# A nanobody against the C-terminal face of a glutaredoxin domain

The surface this nanobody covers is a helix near the end of the target, the tail that follows it and the edge of a neighbouring strand. Its middle is hydrophobic, with charged and polar groups around the rim. The target is a glutaredoxin domain-containing protein from a viral metagenome.

Target sequence: MEETFVKPEEKAYTIYSKSGCPNCIKVKNFLQEKKQSFRVIDCDDYLIEDKELFLNIIQQLANKSVKTFPMVFHNGKFVGGFEDTINHFDVLNAFSDTDF

Starting binder: QVQLVESGGGSVQAGGSLRLSCVASGDTSSINRVGWFRQAPGKEREGVAALKIGTGKTYYADSVKGRFTVSLDNAKNTVYLQMNSLKPEDTALYYCAAFNLVYEGSSNPYLDDYWGQGTQVTVSA

Modelled complex:
Amino acid sequence: MEETFVKPEEKAYTIYSKSGCPNCIKVKNFLQEKKQSFRVIDCDDYLIEDKELFLNIIQQLANKSVKTFPMVFHNGKFVGGFEDTINHFDVLNAFSDTDF
Amino acid sequence: QVQLVESGGGSVQAGGSLRLSCVASGDTSSINRVGWFRQAPGKEREGVAALKIGTGKTYYADSVKGRFTVSLDNAKNTVYLQMNSLKPEDTALYYCAAFNLVYEGSSNPYLDDYWGQGTQVTVSA
């Protein structure tokens, strides 16, 4: 898993998603509606192979314990779940000019 | 971690004034901007006013320019929003936000953001 793990995009949102996750659907729809670049990583096979190793890899990437889907990153930095992604986008959208 | 607590919301008649306060606690050393957002029922949340720490540069939404003033008291770790000449359209849940927004070369920005719980402002005709 460690050598084959798909890492977050460096210049976009990345959504670590699983089956049966309503908030994973919500965050995909939100970013699509806002016309943001994002990649969805289907984690079902990671979870079947070794859930504990998967969570440890995510913890290292996020620099904190993360156990709840979706797990969203932006430009390689951990953002959080669905609500955290809304918050993050709203700041960026409000203050995207170069003078501020 | 940064914690933000808003206060000063309430009900007021059109033409009135309110002053919102937002007290920050925790490790604020990396925070380079503070500001206010609002969300009216059935609407998307919008930026209202913000202040760049260090330079003191301010931002205001067009709908509030000349009526609202954002300020910072560093000694108290407190951000204020003075709201004058209030209109019914200003009715919303007001959120304080503190954030670290960094642009590295030509790369996309990096953002860390922290939010308060919101304080309700209601302006009656």

All structures and binding effects here are a prediction model's presumably reasonable guesses, not measurements. Numbering is sequential along each chain and follows no antibody scheme.

At the start, binder F37, F99, L111 and W115 surround target V91 on the helix. Binder R33, A50, K52 and Y59 gather around the target's terminal F100. Binder E44, R45, K57 and D112 form salt bridges with target K34, D90, D99 and K77, respectively.

Each trial modifies the reference, meaning the best design so far, and is judged against it.

## CDR3 at the helix and CDR1 at the tail

Trial 1. D112P/D113E in the binder, compared with the starting reference, produces far looser predicted binding. Binder D112 pairs with target K77, while D113 only grazes the target helix. The variant cannot be placed reliably. Proline removes a charge and restricts the backbone, either of which could hurt, but its effect cannot be separated from the glutamate's.

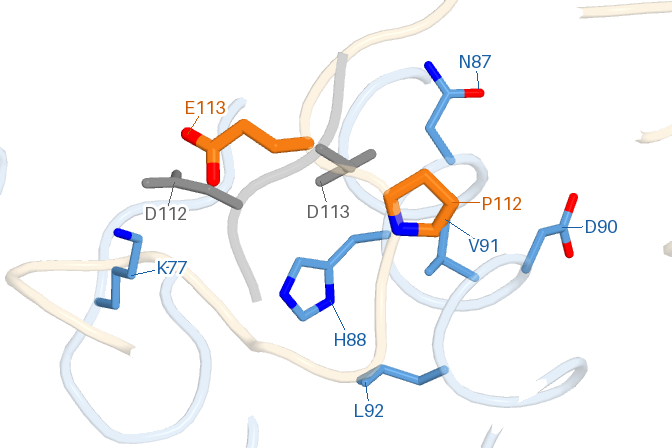
D112P/D113E overlaid on the reference pose near target K77, H88 and V91, with old side chains gray, new ones orange and target residues blue. Here and below, any dashes link polar atoms that lie close in one sampled model; a bond that most other predictions lack is treated as absent in the text.

Trial 2. Introduced into the reference, R33Y/S107G produces a predicted gain in binding. Binder Y33 still lies against target F100 but lacks arginine's hydrogen bond to its backbone. Binder Y103 now supplies such a bond, and binder F99 meets F100 as A50 and K52 withdraw. This aromatic enclosure may suit the terminal phenylalanine. Position 107 has no lasting contact before or after, though glycine could help the loop bend. Both replacements carry forward.

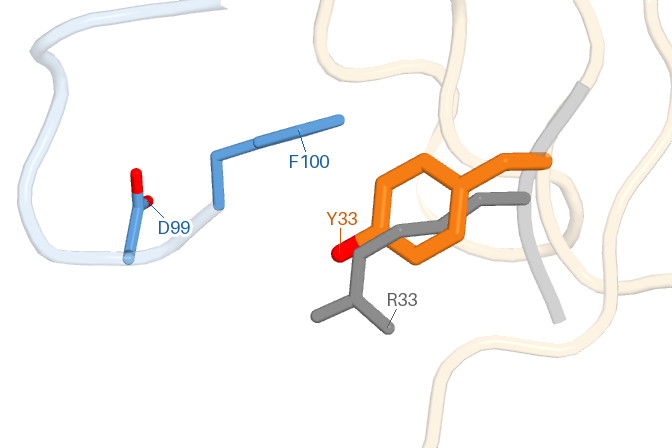
R33Y beside target D99 and F100.

Trial 3. If I had to sum up the prediction for L111N in a word, it would be worse, and by a wide margin. Binder L111 rests on target H88, V91 and L92, and the variant has no dependable pose. In this reference, asparagine presumably gives up that packing without compensation.

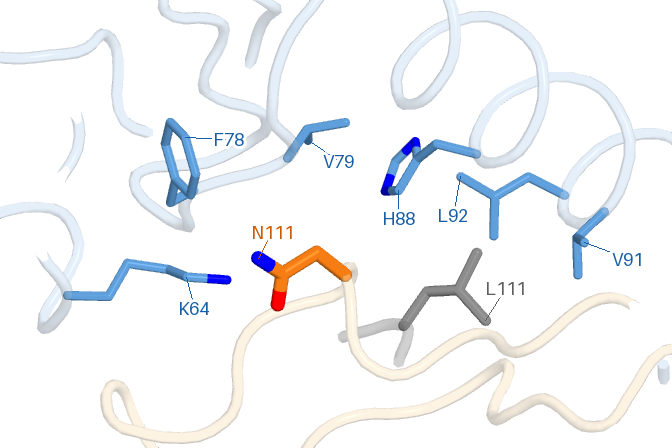
L111N overlaid on the reference pose, near target F78, H88, V91 and L92.

Trial 4. The thing to know about L101Y/D113R is that it greatly weakens the modelled interaction. Binder L101 touches target F100, and binder D113 skims target N87 and H88. Larger side chains might crowd either site, but the variant's placement is too uncertain to tell.

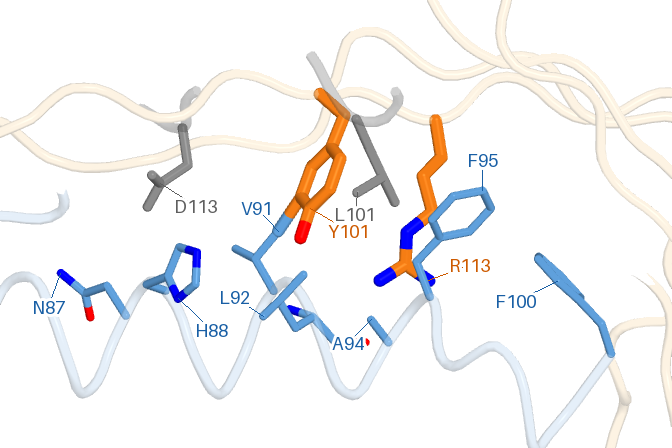
L101Y/D113R with target N87, H88, V91, F95 and F100.

## Around the tail's phenylalanines

Trial 5. Y33M, compared with the reference, produces looser predicted binding. Methionine reaches both target F95 and F100, yet binder F99 and Y103 lose their hold on F100. This isolated replacement suggests that tyrosine's flat ring organizes the site better than a flexible chain does.

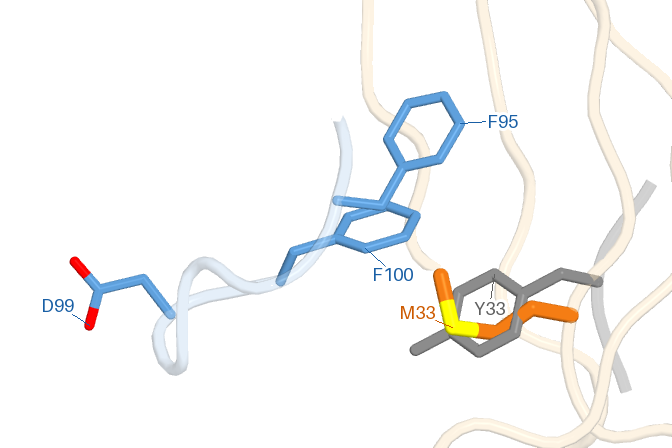
Y33M beside target F95, D99 and F100.

Trial 6. Introduced into the reference, Y59L/F99L produces a large loss in computed binding. Binder Y59 spans target F95, D97 and F100, while binder F99 bridges target V91 and F100. No reliable pose emerges. Leucine stays hydrophobic but may lack the breadth of a ring at one or both positions.

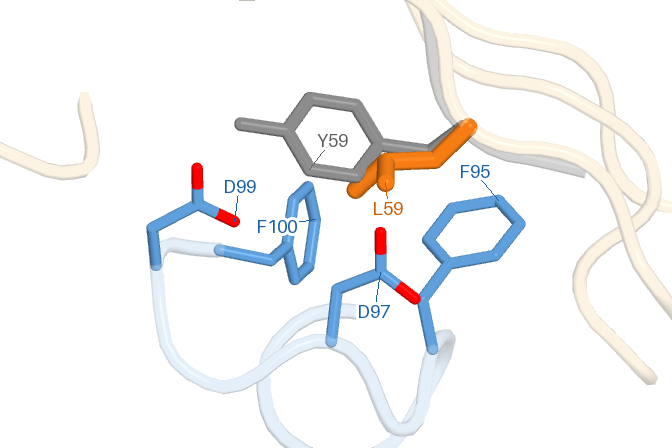
Y59L overlaid on the reference pose, with target F95, D97, D99 and F100.

Trial 7. Summed up briefly, Y33R/K57R is predicted to be much worse. Binder R57 trades lysine's salt bridge with target D99 for a hydrogen bond to its backbone. Binder R33 regains its bond to target F100, while binder F99 and Y103 let go. Keeping the charge at 57 thus need not keep the salt bridge, though either replacement could cause the loss.

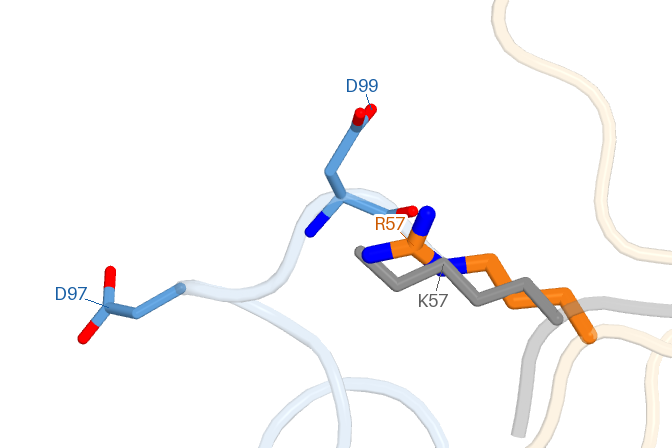
K57R beside target D97 and D99.

Trial 8. The point about Y59G/Y110L is that it sharply weakens the predicted interaction. Binder G59 only brushes the tail that tyrosine covers. Binder position 110 moves from target K77 to H88 and V91, and the whole binder shifts. The new helix contacts apparently cannot offset what is lost.

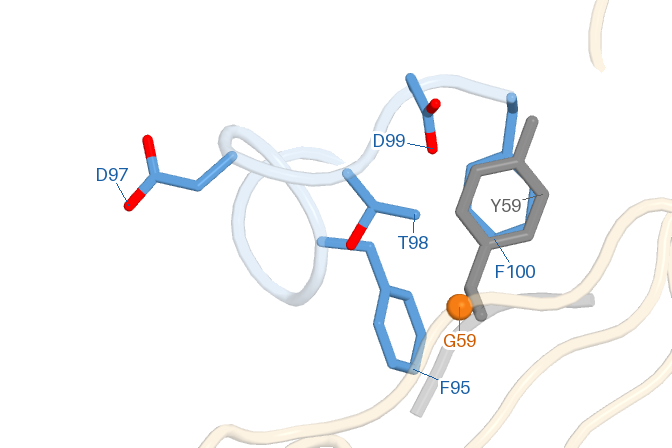
Y59G with target F95, D97, T98 and F100.

Trial 9. Y33R/F99Y, set against the reference, produces looser modelled binding. Binder R33 forms a salt bridge with target D99, and binder Y99 keeps target V91, but neither lies against target F100. The added charge pair seems a poor exchange for covering that ring.

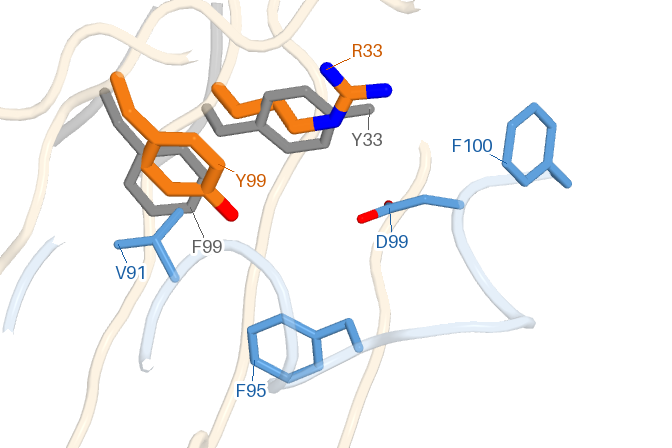
Y33R/F99Y with target V91, F95, D99 and F100.

## The helix rim and the terminal residue

Trial 10. Introduced into the reference, Y33W/D113W produces a steep loss in expected binding. Binder Y33 sits against target F100, and binder D113 lies at the fringe of target N87 and H88. Tryptophan may be too bulky at either place, but there is no trustworthy pose to confirm it.

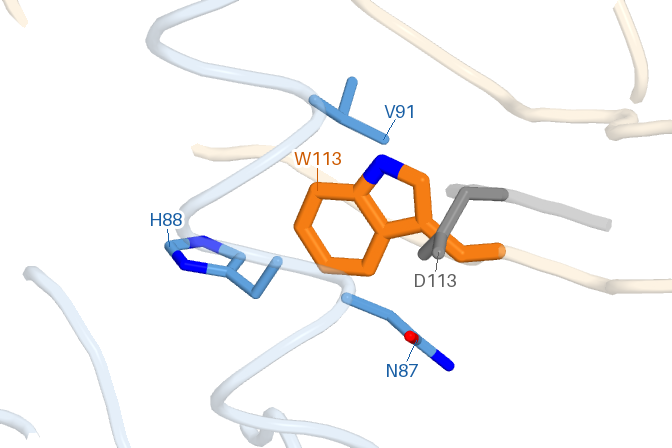
D113W beside target N87, H88 and V91.

Trial 11. In a word, the prediction for Y33R/D113L is worse. Binder L113 settles against target N87 and V91, making fuller contact than aspartate. With R33 back, however, binder F99 and Y103 again release target F100. The rearranged tail site may outweigh any benefit at the helix.

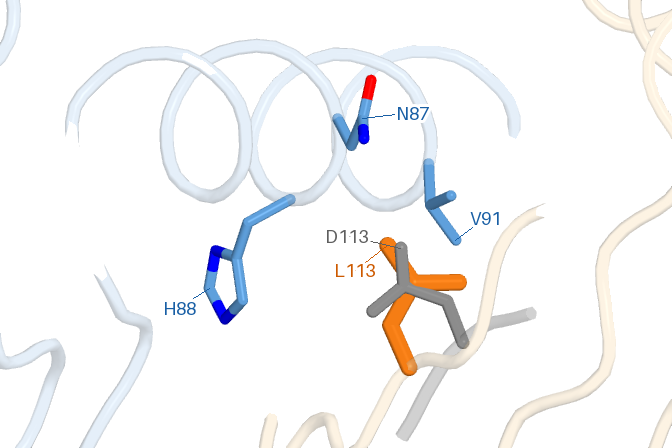
D113L beside target N87, H88 and V91.

Trial 12. The thing to know about Y33R/L101I is that it severely weakens the computed interaction. Both original binder residues touch target F100, and the variant finds no convincing placement. Isoleucine branches closer to the backbone than leucine, which might compound the removal of tyrosine's ring.

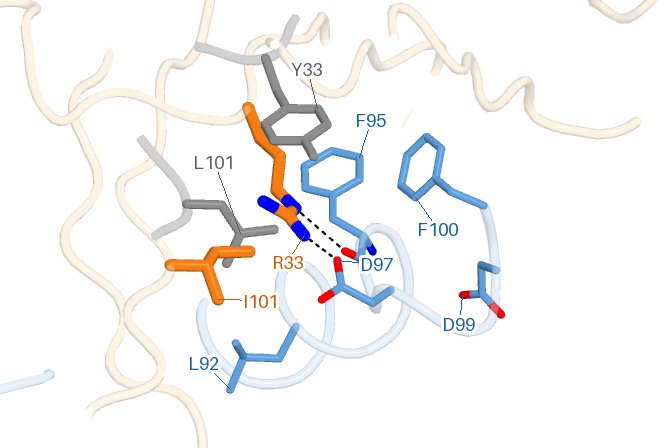
Y33R/L101I with target L92, F95, D99 and F100.

## CDR2 and CDR3 across the tail and helix

Trial 13. K57I/Y103F, compared with the reference, produces far looser predicted binding. It removes both the charge that pairs with target D99 and the hydroxyl that likely bonds to the backbone of target F100. The new pose is uncertain, but losing these polar contacts together is a plausible cause.

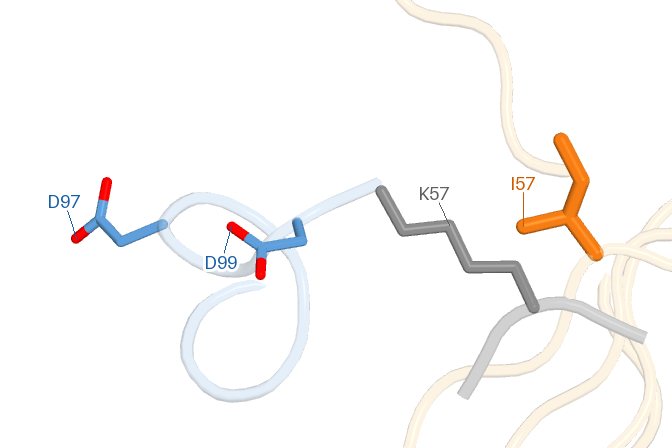
K57I beside target D97 and D99.

Trial 14. Introduced into the reference, F99K/Y110Q produces a large predicted loss in binding. Binder F99 lies between target V91 and F100, and binder Y110 leans on target K77. The variant cannot be confidently placed. Burying lysine among hydrophobic groups would probably be costly, and losing the tyrosine may add to that.

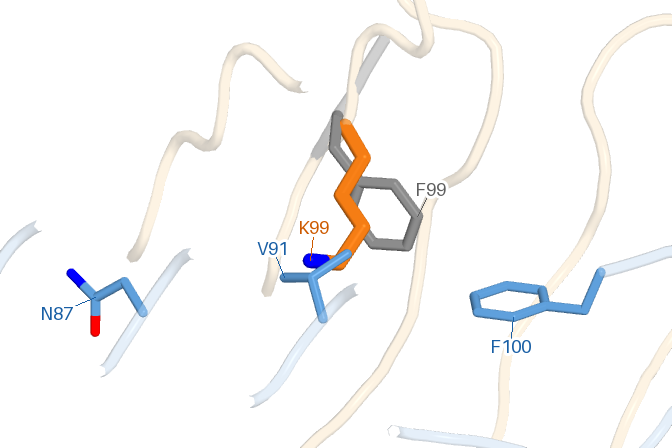
F99K overlaid on the reference pose, with target N87, V91 and F100.

Trial 15. If I had to sum up F99Y/D113A, the computed verdict would be much worse. It adds a hydroxyl near target V91 and F100 and trims a side chain that hardly reaches the helix. The hydroxyl may fit poorly, but with no reliable pose, the contacts do not explain so large a drop.

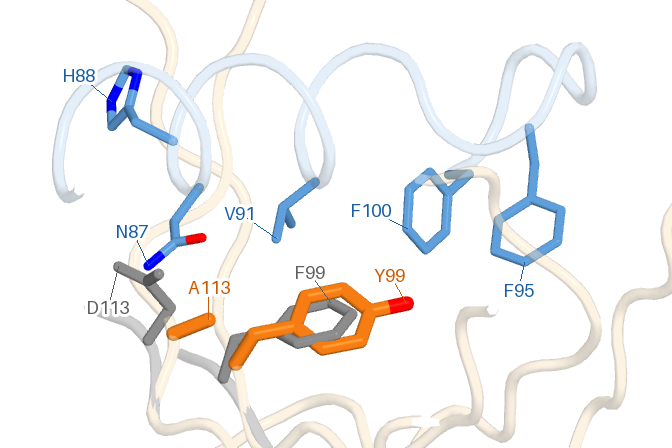
F99Y/D113A overlaid on the reference pose, with target N87, H88, V91 and F100.

Trial 16. The point about D112T/D113S is that it strengthens the predicted interaction. In this reference binder D112 no longer holds the target steadily, and neither does T112. Binder S113 grazes the helix much as aspartate does. Contacts do not explain the gain, though small neutral side chains may favor a useful loop shape or ease repulsion from the target's acidic end. Both replacements carry forward.

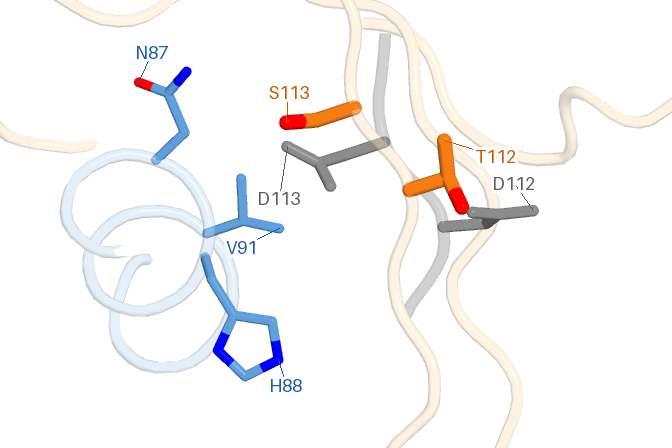
D112T/D113S near target N87, H88 and V91.

Trial 17. Y33Q/F99Y, compared with the updated reference, produces far looser modelled binding. Binder Q33 still touches target F100, but binder Y99 retains only target V91. Less aromatic cover for F100 is a likely cause, though neither replacement is isolated.

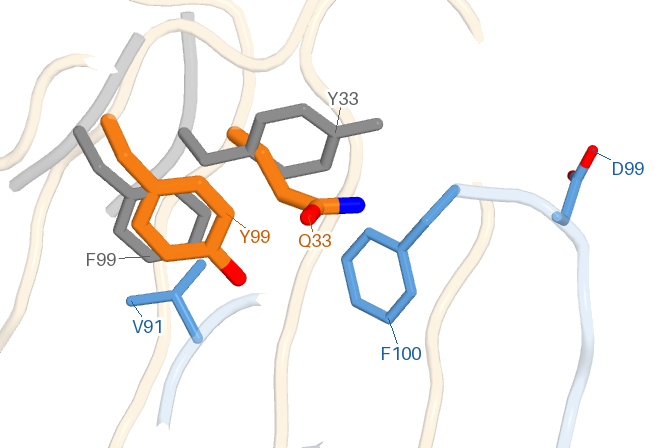
Y33Q/F99Y with target V91, D99 and F100.

Trial 18. Introduced into the reference, Y33K/Y103E produces a heavy loss in predicted binding. Binder K33 touches target F100 and bonds to its backbone, but E103 makes no lasting contact and binder F99 leaves that ring. Glutamate may be repelled by the acidic tail and its terminal carboxylate.

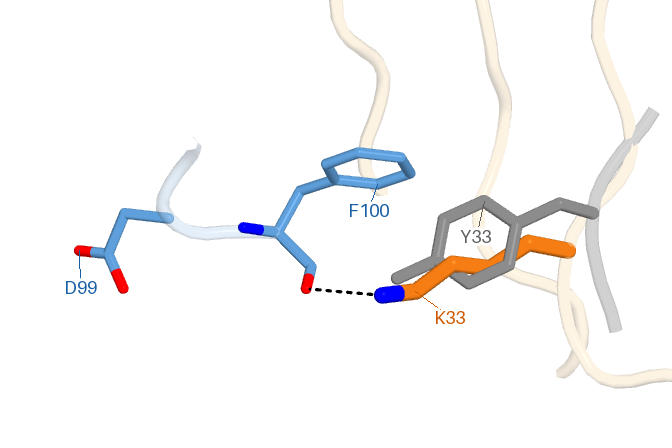
Y33K beside target D99 and F100.

## CDR3 between helix and strand

Trial 19. In a word, the prediction for L111N on this reference is better. Leucine rests on target H88 and V91. Asparagine keeps H88, reaches target V79 and hydrogen-bonds to the backbone of target F78 through both its own backbone and its side chain. Binder L101 takes up target V91 and L92, and binder V102 meets target K77. These gains apparently outweigh losses that include binder Y103's bond to target F100 and binder E104's salt bridge to target K77.

The replacement carries forward. Only D112T/D113S distinguishes this variant from that of trial 3, so those neighbours presumably let the loop bring asparagine to the strand.

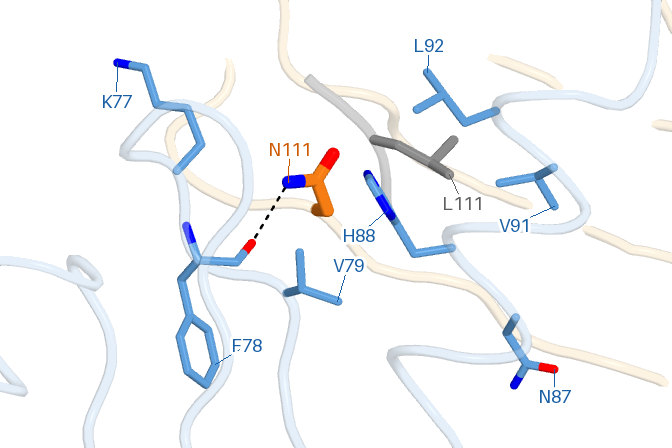
L111N with target K77, F78, V79, H88, V91 and L92.

## The whole interface

The best design carries R33Y/S107G/L111N/D112T/D113S. It is predicted to bind far better than the start, and its interface is modelled with confidence.

Final binder: QVQLVESGGGSVQAGGSLRLSCVASGDTSSINYVGWFRQAPGKEREGVAALKIGTGKTYYADSVKGRFTVSLDNAKNTVYLQMNSLKPEDTALYYCAAFNLVYEGSGNPYNTSYWGQGTQVTVSA

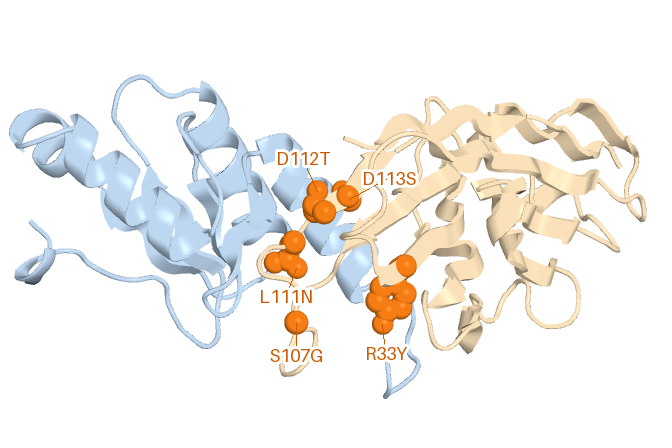
The final complex, with the target pale blue, the binder pale orange and side chains that differ from the start as orange spheres.

At the tail, the predictions favor an aromatic and hydrophobic enclosure for target F100, built from binder Y33, Y59, F99 and L101, with binder K57 paired to target D99. Tyrosine outperforms methionine at 33 directly, while support for the others comes from paired replacements. Binder F37 and W115 cover target V91, and binder E44 and R45 keep salt bridges to target K34 and D90, although no trial tests these framework positions.

At the strand, the predictions favor binder N111 bonding to the backbone of target F78, provided the small, neutral T112 and S113 follow it. They disfavor variants that remove the rings at binder 33, 59 or 99, add a hydroxyl or charge at 99, or put proline at 112 or a larger side chain at 113. Most of these warnings rest on combinations, and a CDR3 replacement's predicted effect can reverse when its neighbours change.